Interviewer: The target is a glutathione S-transferase domain protein from Actinomycetes, possibly just one domain of it, and the binder is an antibody Fv.

The target sequence is: MTVDETLLHLCTPAERAAYELAGRIAPPSLDEVGFVHLSTPDQVALPAQRLFAGRTDLSLLVVDPAVLTDAGVEVRWEPGVPGDPESMRFPHAYGAVPAEAIRAVLPYPPGPDGFTAPQLP

The starting design, numbered sequentially along each chain, is: VH: QVQLVQSGAEVKKPGASVKVSCKASGYIFTNEWMNWVRQAPRQGLEWMGMILPFLGDTRYAQKFKDRVTMTRDTSTSTVYMELSSLRSEDTAVYYCARRDSKIRGAGFAYWGQGTLVTVSS VL: DIVMTQTPLSLSVTPGQPASISCRSSESLLLYGGYISLYWYLHKPGQPPQLLIYLASNRYSGVPDRFSGSGSGTDFTLKISRVEAEDVGVYYCMQIRDKPKTFGGGTKVEIK

Predicted structure:
Amino acid sequence: MTVDETLLHLCTPAERAAYELAGRIAPPSLDEVGFVHLSTPDQVALPAQRLFAGRTDLSLLVVDPAVLTDAGVEVRWEPGVPGDPESMRFPHAYGAVPAEAIRAVLPYPPGPDGFTAPQLP
Amino acid sequence: QVQLVQSGAEVKKPGASVKVSCKASGYIFTNEWMNWVRQAPRQGLEWMGMILPFLGDTRYAQKFKDRVTMTRDTSTSTVYMELSSLRSEDTAVYYCARRDSKIRGAGFAYWGQGTLVTVSS
Amino acid sequence: DIVMTQTPLSLSVTPGQPASISCRSSESLLLYGGYISLYWYLHKPGQPPQLLIYLASNRYSGVPDRFSGSGSGTDFTLKISRVEAEDVGVYYCMQIRDKPKTFGGGTKVEIK
């Protein structure tokens, strides 16, 4: 199976600013549970709606999986949270994601009925 | 196989500094936080801080913030913990420890063998 | 800081009998998504601590099934269904939800 080469990290403005300053994506989850949360374009609306319903200021960081591989950051496809079905798998990056993996930063506002799949260039 | 090998025991006088090393092998050194935990005689375990070797980011427990410095050398896969202005209550076994990155959400599964630091007048 | 309070401070257990250790946190250990940031370690004399239980209830690889963890929110329990001589040592709970990461004060288990 060919894995979707487009991976997204959903973040707030404060998180984005912290990542840019530090030169890497190392959110609290890396220490808390050992990985960085990622999503595919087809998936990202779900965590956006679960976590950030009503927020209009979110960003998507487009992460290049080849750069993750070169940096030795393993991506594992696992249930996103405890209690999610075993078939509902999200990409989890097991390591700090280097800033050079970020290909683009996209605004991600909700639509009238909530978050929908993002339009990518 | 993950191994954490620490430097040998040290005897120091009050007011001196000690620098304990922890050499890592068997995994990609830069990807995960390395923690330092100590245990004084007849005391419990105490977390001191952590370093992410990727860029050398550190987080210190407030208790140690003014006296501890954690560094790394990526060419030797080694982290260091330096504690200055030593006092007799700093007599302890010092451990480096990290999570098992093969298991989602695992705690500190890998520990160094410990380094006894004795501070005596 | 999240304070972790263990009870009892020590246990003397007849071999083959159960043991139960309580850990109470000063704040909820629930993380985003339902993960529970509670860990149990055994510290035997002359050895580094060893991980027994992660995320409140999961046994780490190689840990015997006589060990089980339970609890949620602020109240957690480690149970040993039948204590063996090799289980002697000091047991610690730990949280990773906030910094500083904190351990309970320890529970010494010994055989009588």

How does it sit on the target?

Designer: Every pose and outcome here reflects how a computer model sees the interface, and none comes from an experiment. The antibody gathers around target residues L30 to G34. Heavy W33 lies against target L30 and D31, while light K99 and K101 form salt bridges with that same aspartate. Heavy R99 and G105 hydrogen-bond to the backbone of this stretch.

On one flank, heavy D57 pairs with target R24, heavy F54 rests on target R24 and P98, and heavy I28 and N31 reach target G72. On the other, light Y35 covers target V33, V81 and P82.

Interviewer: What happens with heavy W33->Y + light Y35->F?

Designer: Predicted affinity is higher, and this variant becomes the best design so far. Heavy Y33, in CDR-H1, meets target L30 and D31 as the tryptophan does, but with a smaller ring system. Light F35, in CDR-L1, lacks the hydroxyl and still covers target V33, V81 and P82. The partners are unchanged, so the contacts don't explain the gain, and this variant alone can't assign it to either mutation.

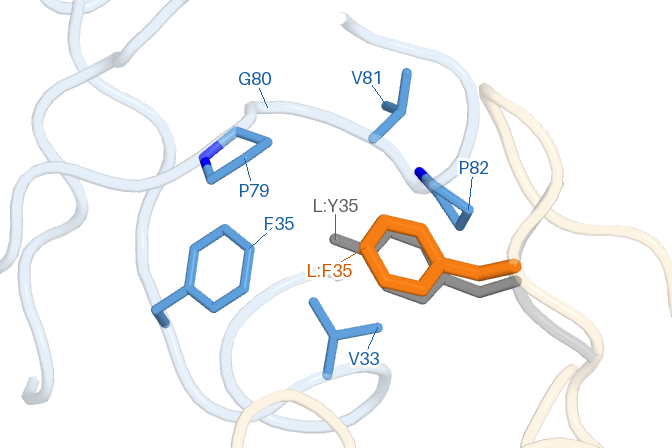
Light Y35->F beside target V33, V81 and P82, with the old side chain gray, the new one orange and the target's residues blue. These views use one predicted model apiece and draw its polar contacts as dashes; a bond that most other predictions lack is treated as absent in the text.

Interviewer: And adding heavy R104->P, in CDR-H3?

Designer: That gives higher predicted affinity, so the proline is carried forward. The arginine lies against target F35 and E78 and hydrogen-bonds to the backbone of target P79. Proline keeps only the contact with target F35, while heavy F54 picks up target A96. Proline sits well against aromatic rings and restricts its own backbone, so a steadier loop may outweigh the lost hydrogen bond.

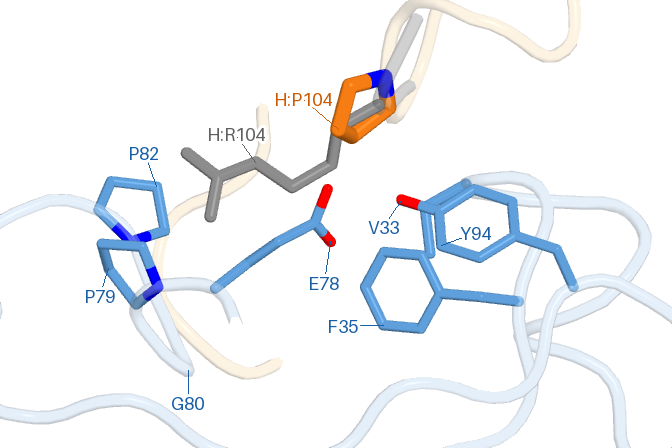
Heavy R104->P near target F35, E78 and P79.

Interviewer: How does heavy L52->D, in CDR-H2, fare?

Designer: Predicted affinity is lower, and the leucine stays. It only grazes target A26, L30 and A96, whereas aspartate forms a salt bridge with target R24. Some contacts appear elsewhere, including a backbone hydrogen bond from heavy K102 to target R76. But heavy I28 and N31 let go of target G72, and heavy N31 also leaves target G95. The new charge pair may shift the antibody at the expense of CDR-H1.

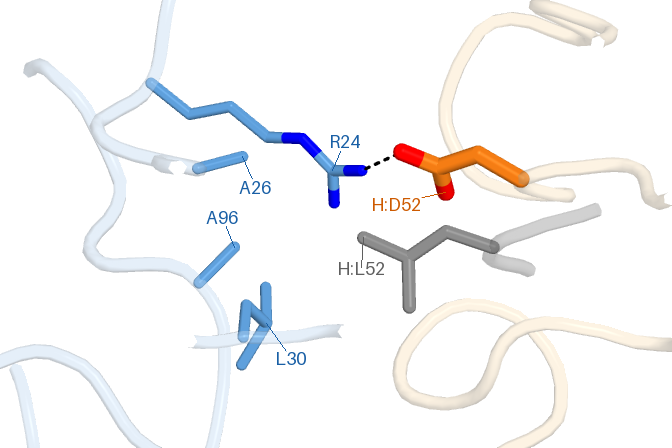
Heavy L52->D among target R24, A26, L30 and A96.

Interviewer: What about heavy D57->W, in the same loop?

Designer: The variant has much lower predicted affinity and is set aside. The aspartate forms a salt bridge with target R24, and tryptophan replaces its charge with a bulky neutral ring. No reliable pose emerges, so I can only infer that the lost pairing, crowding or both are responsible.

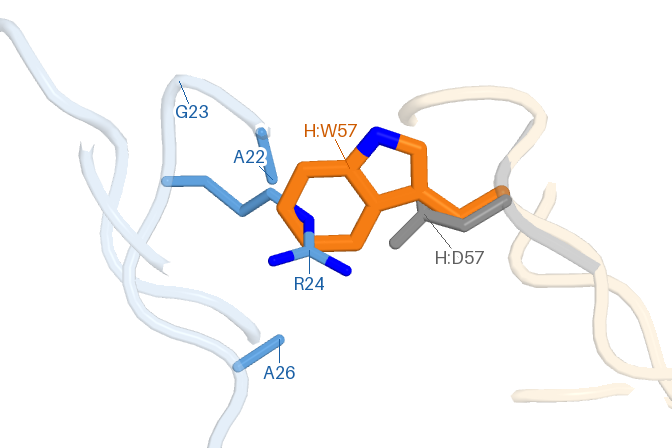
Heavy D57->W laid onto the earlier design's pose, near target A22, G23 and R24.

Interviewer: What does heavy R99->Y do in CDR-H3?

Designer: It leaves predicted affinity far lower than in the best design so far. The arginine hydrogen-bonds to the backbone of target D31 and E32 and lies along target V33 and G34. The tyrosine variant can't be placed with confidence. Arginine's flexible chain ends in a group able to donate to neighbouring carbonyls at once, which a rigid phenol probably can't imitate.

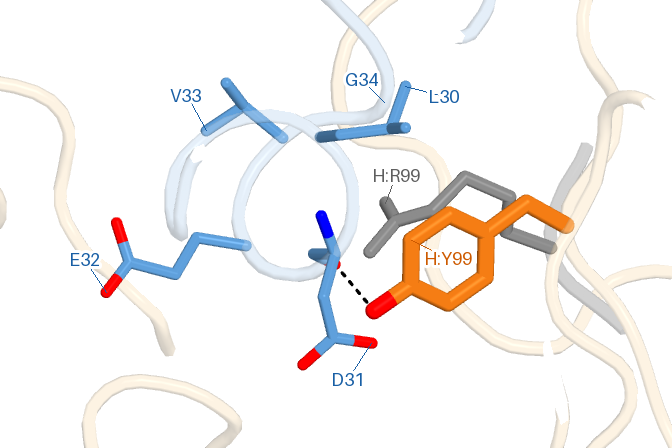
Heavy R99->Y beside target D31, E32, V33 and G34.

Interviewer: Suppose tryptophan returns, with heavy Y33->W?

Designer: Predicted affinity is much lower, so the tyrosine is kept. It rests on target L30 and D31, and with tryptophan the pose becomes uncertain. This isolates the position and favors the smaller ring in the current design. The starting design does accommodate tryptophan against those residues, though, so the size of the penalty may depend on the other mutations.

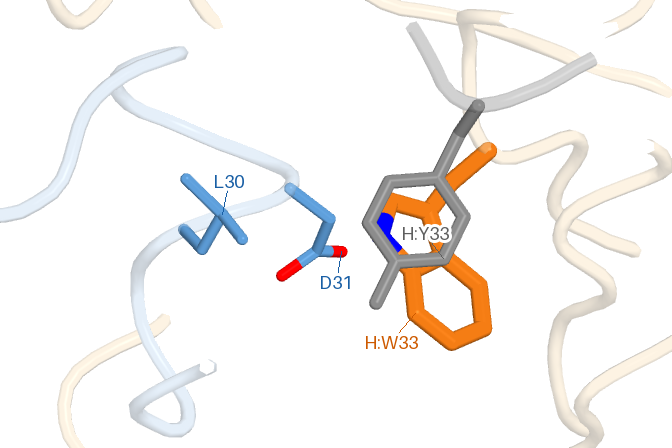
Heavy Y33->W next to target L30 and D31.

Interviewer: How about heavy L55->Q + light Y39->F?

Designer: Together they give far lower predicted affinity, and neither is retained. In the best design so far, heavy L55 in CDR-H2 leans on target R24, and light Y39 in CDR-L1 just brushes target E32. Glutamine makes a hydrophobic contact residue polar, and phenylalanine removes a hydroxyl near an acidic side chain. Either could matter, but they change together and there is no trustworthy pose to inspect.

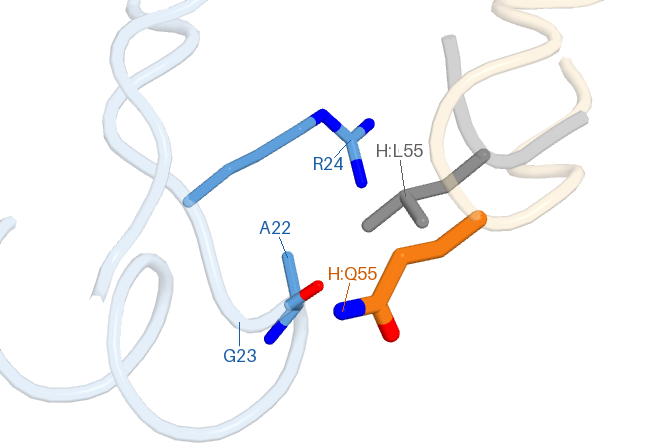
Heavy L55->Q near target A22, G23 and R24.

Interviewer: What comes of heavy Y33->R?

Designer: Much lower predicted affinity, so tyrosine stays again. An arginine might seem a natural partner for target D31, but the model finds no convincing arrangement. That aspartate already has light-chain lysines as partners, so more positive charge may add little, while the ring against target L30 and D31 is lost. With tryptophan also disfavored, the position seems to prefer tyrosine's particular size and shape.

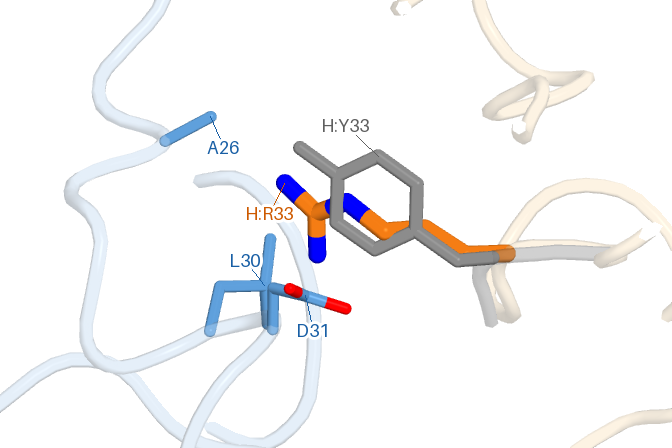
Heavy Y33->R laid onto the earlier design's pose, by target A26, L30 and D31.

Interviewer: And light G34->I + light F35->E, in CDR-L1?

Designer: Predicted affinity is far lower, and the pair is dropped. Light G34 sits at the edge of target P82, and light F35 covers the hydrophobic patch of target V33, V81 and P82. The variant's placement is unresolved. Glutamate would put a charge on that patch, and isoleucine could crowd or strain the loop, but their effects can't be separated.

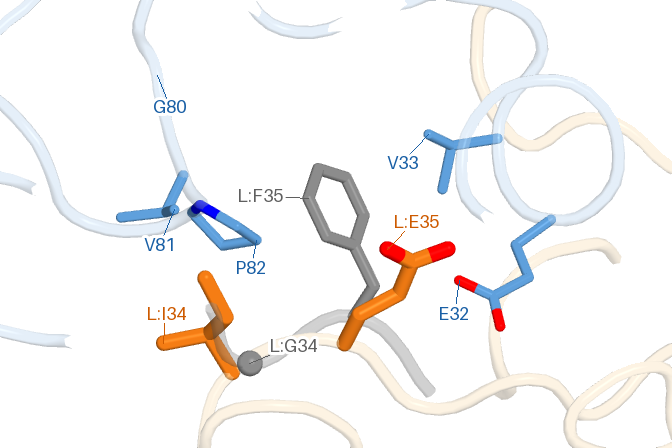
Light G34->I + light F35->E laid onto the earlier design's pose, near target V33, V81 and P82.

Interviewer: Where does heavy N31->L, in CDR-H1, come out?

Designer: Its predicted affinity is much lower, so asparagine remains. Heavy N31 hydrogen-bonds to the backbone of target G72 and touches target G95. Leucine is similar in size, but its side chain can't form hydrogen bonds. That plausibly loosens this edge of the interface, although there is no dependable pose to show it.

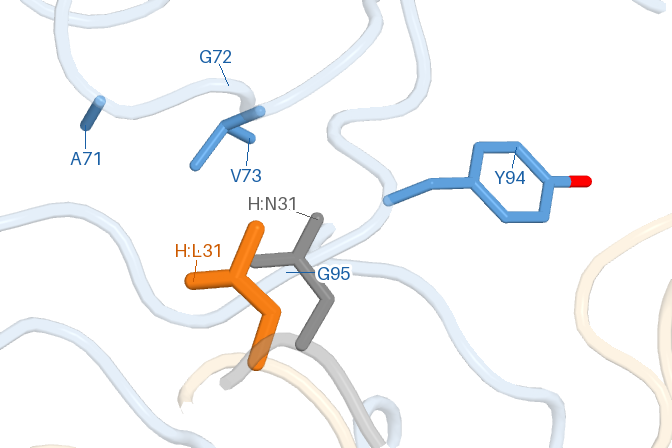
Heavy N31->L near target G72, V73 and G95.

Interviewer: What about light F35->Y?

Designer: Predicted affinity is higher, making this the best design so far. The restored tyrosine lies on target V33 and P82, without phenylalanine's contact to target V81. The contacts don't account for the gain, though a hydroxyl may suit a partly exposed rim. The result also suggests that heavy W33->Y is the helpful mutation in the earlier pairing with light Y35->F.

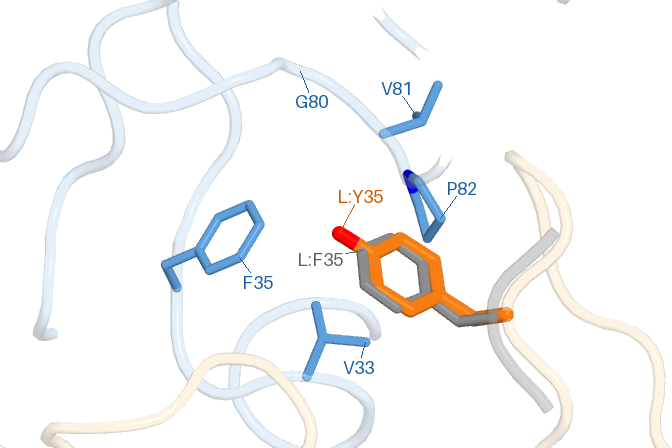
Light F35->Y beside target V33, V81 and P82.

Interviewer: With that tyrosine in place, what does heavy L52->D do?

Designer: Here predicted affinity is much lower, and leucine is kept. Aspartate again trades faint contact with target A26, L30 and A96 for a salt bridge with target R24. Heavy L55 gains target A22 and heavy K102 gains target R76, but heavy F54 loses target A96 and P98, and heavy N31 loses target G95. In both backgrounds, the salt bridge seems to cost packing around that target loop.

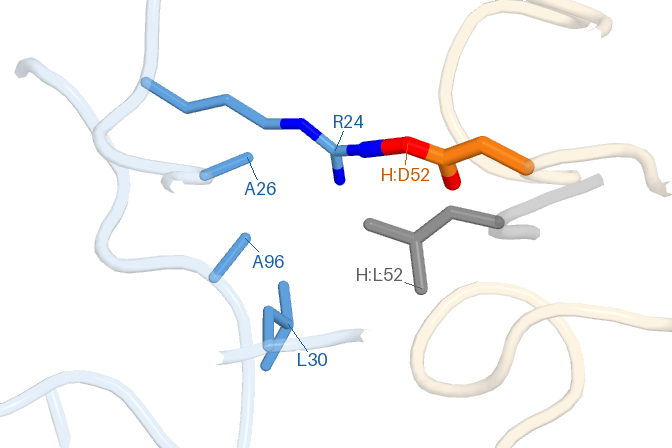
Heavy L52->D with target R24, A26, L30 and A96.

Interviewer: How does heavy L55->N + heavy A106->G compare?

Designer: It comes out far lower in predicted affinity, so neither mutation is adopted. Asparagine is shorter and more polar than the leucine resting on target R24. Heavy A106, in CDR-H3, has no consistent contact with the target, but glycine could alter its loop. The variant has no well-defined pose, and this pair alone doesn't show which change matters.

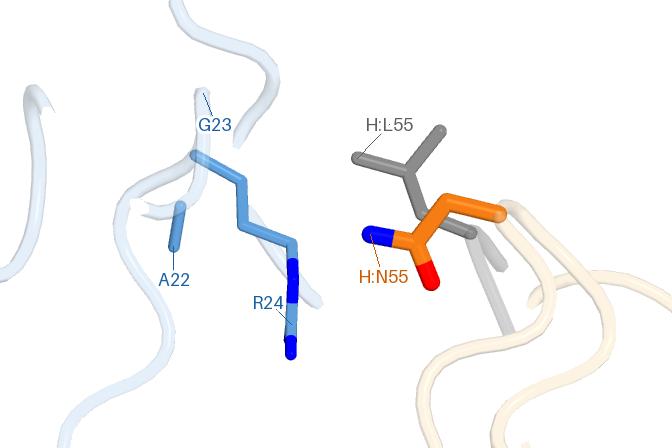
Heavy L55->N near target A22, G23 and R24.

Interviewer: And heavy A106->G by itself?

Designer: Predicted affinity is again much lower, and alanine stays. The glycine comes into glancing contact with target D31, E32 and V33, while heavy L55 gains target A22 and light Y35 gains target F35. However, heavy N31 loses target G72 and G95, and heavy F54 loses target A96. Alanine's methyl may hold CDR-H3 in a shape that seats the other loops. This mutation could be enough to explain the preceding result, leaving the effect of heavy L55->N unknown.

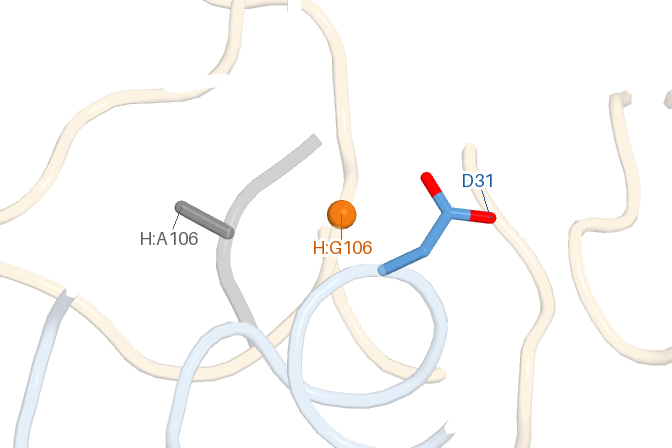
Heavy A106->G near target D31, with the old binder laid onto the new pose.

Interviewer: What does heavy R99->Y give now that light Y35 is present?

Designer: Far lower predicted affinity, so arginine is retained. Its hydrogen bonds to the backbone of target D31 and E32 are still at stake, along with its packing on target V33 and G34, and tyrosine again yields no credible pose. The preference holds with either ring at light position 35.

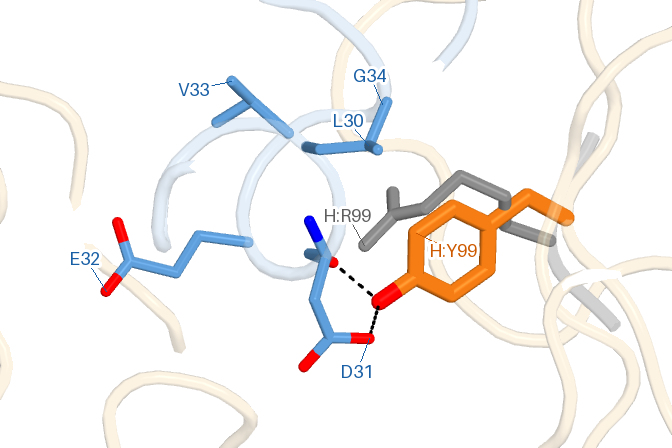
Heavy R99->Y alongside target L30 through G34.

Interviewer: Which design stands highest overall?

Designer: The one carrying heavy W33->Y + heavy R104->P, with light Y35 as at the start. Its predicted affinity is much higher than the starting design's, and its modelled interface is moderately confident.

Its sequence is: VH: QVQLVQSGAEVKKPGASVKVSCKASGYIFTNEYMNWVRQAPRQGLEWMGMILPFLGDTRYAQKFKDRVTMTRDTSTSTVYMELSSLRSEDTAVYYCARRDSKIPGAGFAYWGQGTLVTVSS VL: DIVMTQTPLSLSVTPGQPASISCRSSESLLLYGGYISLYWYLHKPGQPPQLLIYLASNRYSGVPDRFSGSGSGTDFTLKISRVEAEDVGVYYCMQIRDKPKTFGGGTKVEIK

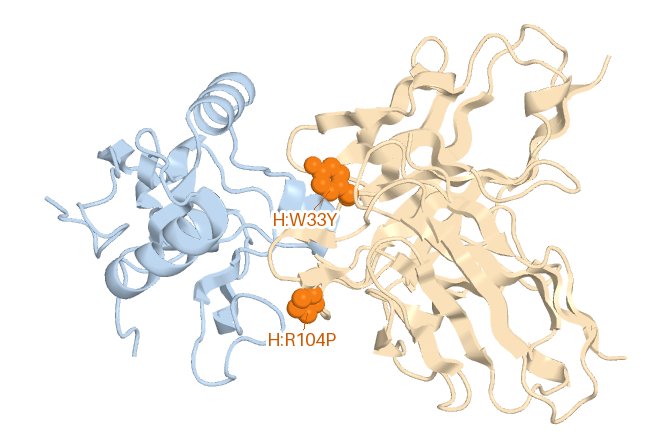
The whole final complex, with the target pale blue, the binder pale orange, and heavy Y33 and P104 as orange spheres.

Interviewer: So what does this target want from a binder?

Designer: The predictions favor a close fit around target L30 to F35, with tyrosine at heavy 33, arginine at heavy 99 to bond with the backbone, and proline at heavy 104 against the target's ring. Alanine at heavy 106 seems to support that fit. Light K99 and K101 complement target D31, though no variant tests them.

On the flanks, they favor an acidic heavy D57 opposite target R24, a hydrogen-bonding heavy N31 at target G72, and tyrosine at light 35 over target V33 and P82. Leucine is preferred to aspartate at heavy 52, while the case for leucine at heavy 55 rests only on paired mutations.

They argue against tryptophan or arginine at heavy 33, glycine at heavy 106, swapping the polar anchors for aromatic or hydrophobic side chains, and adding a salt bridge that costs packing elsewhere.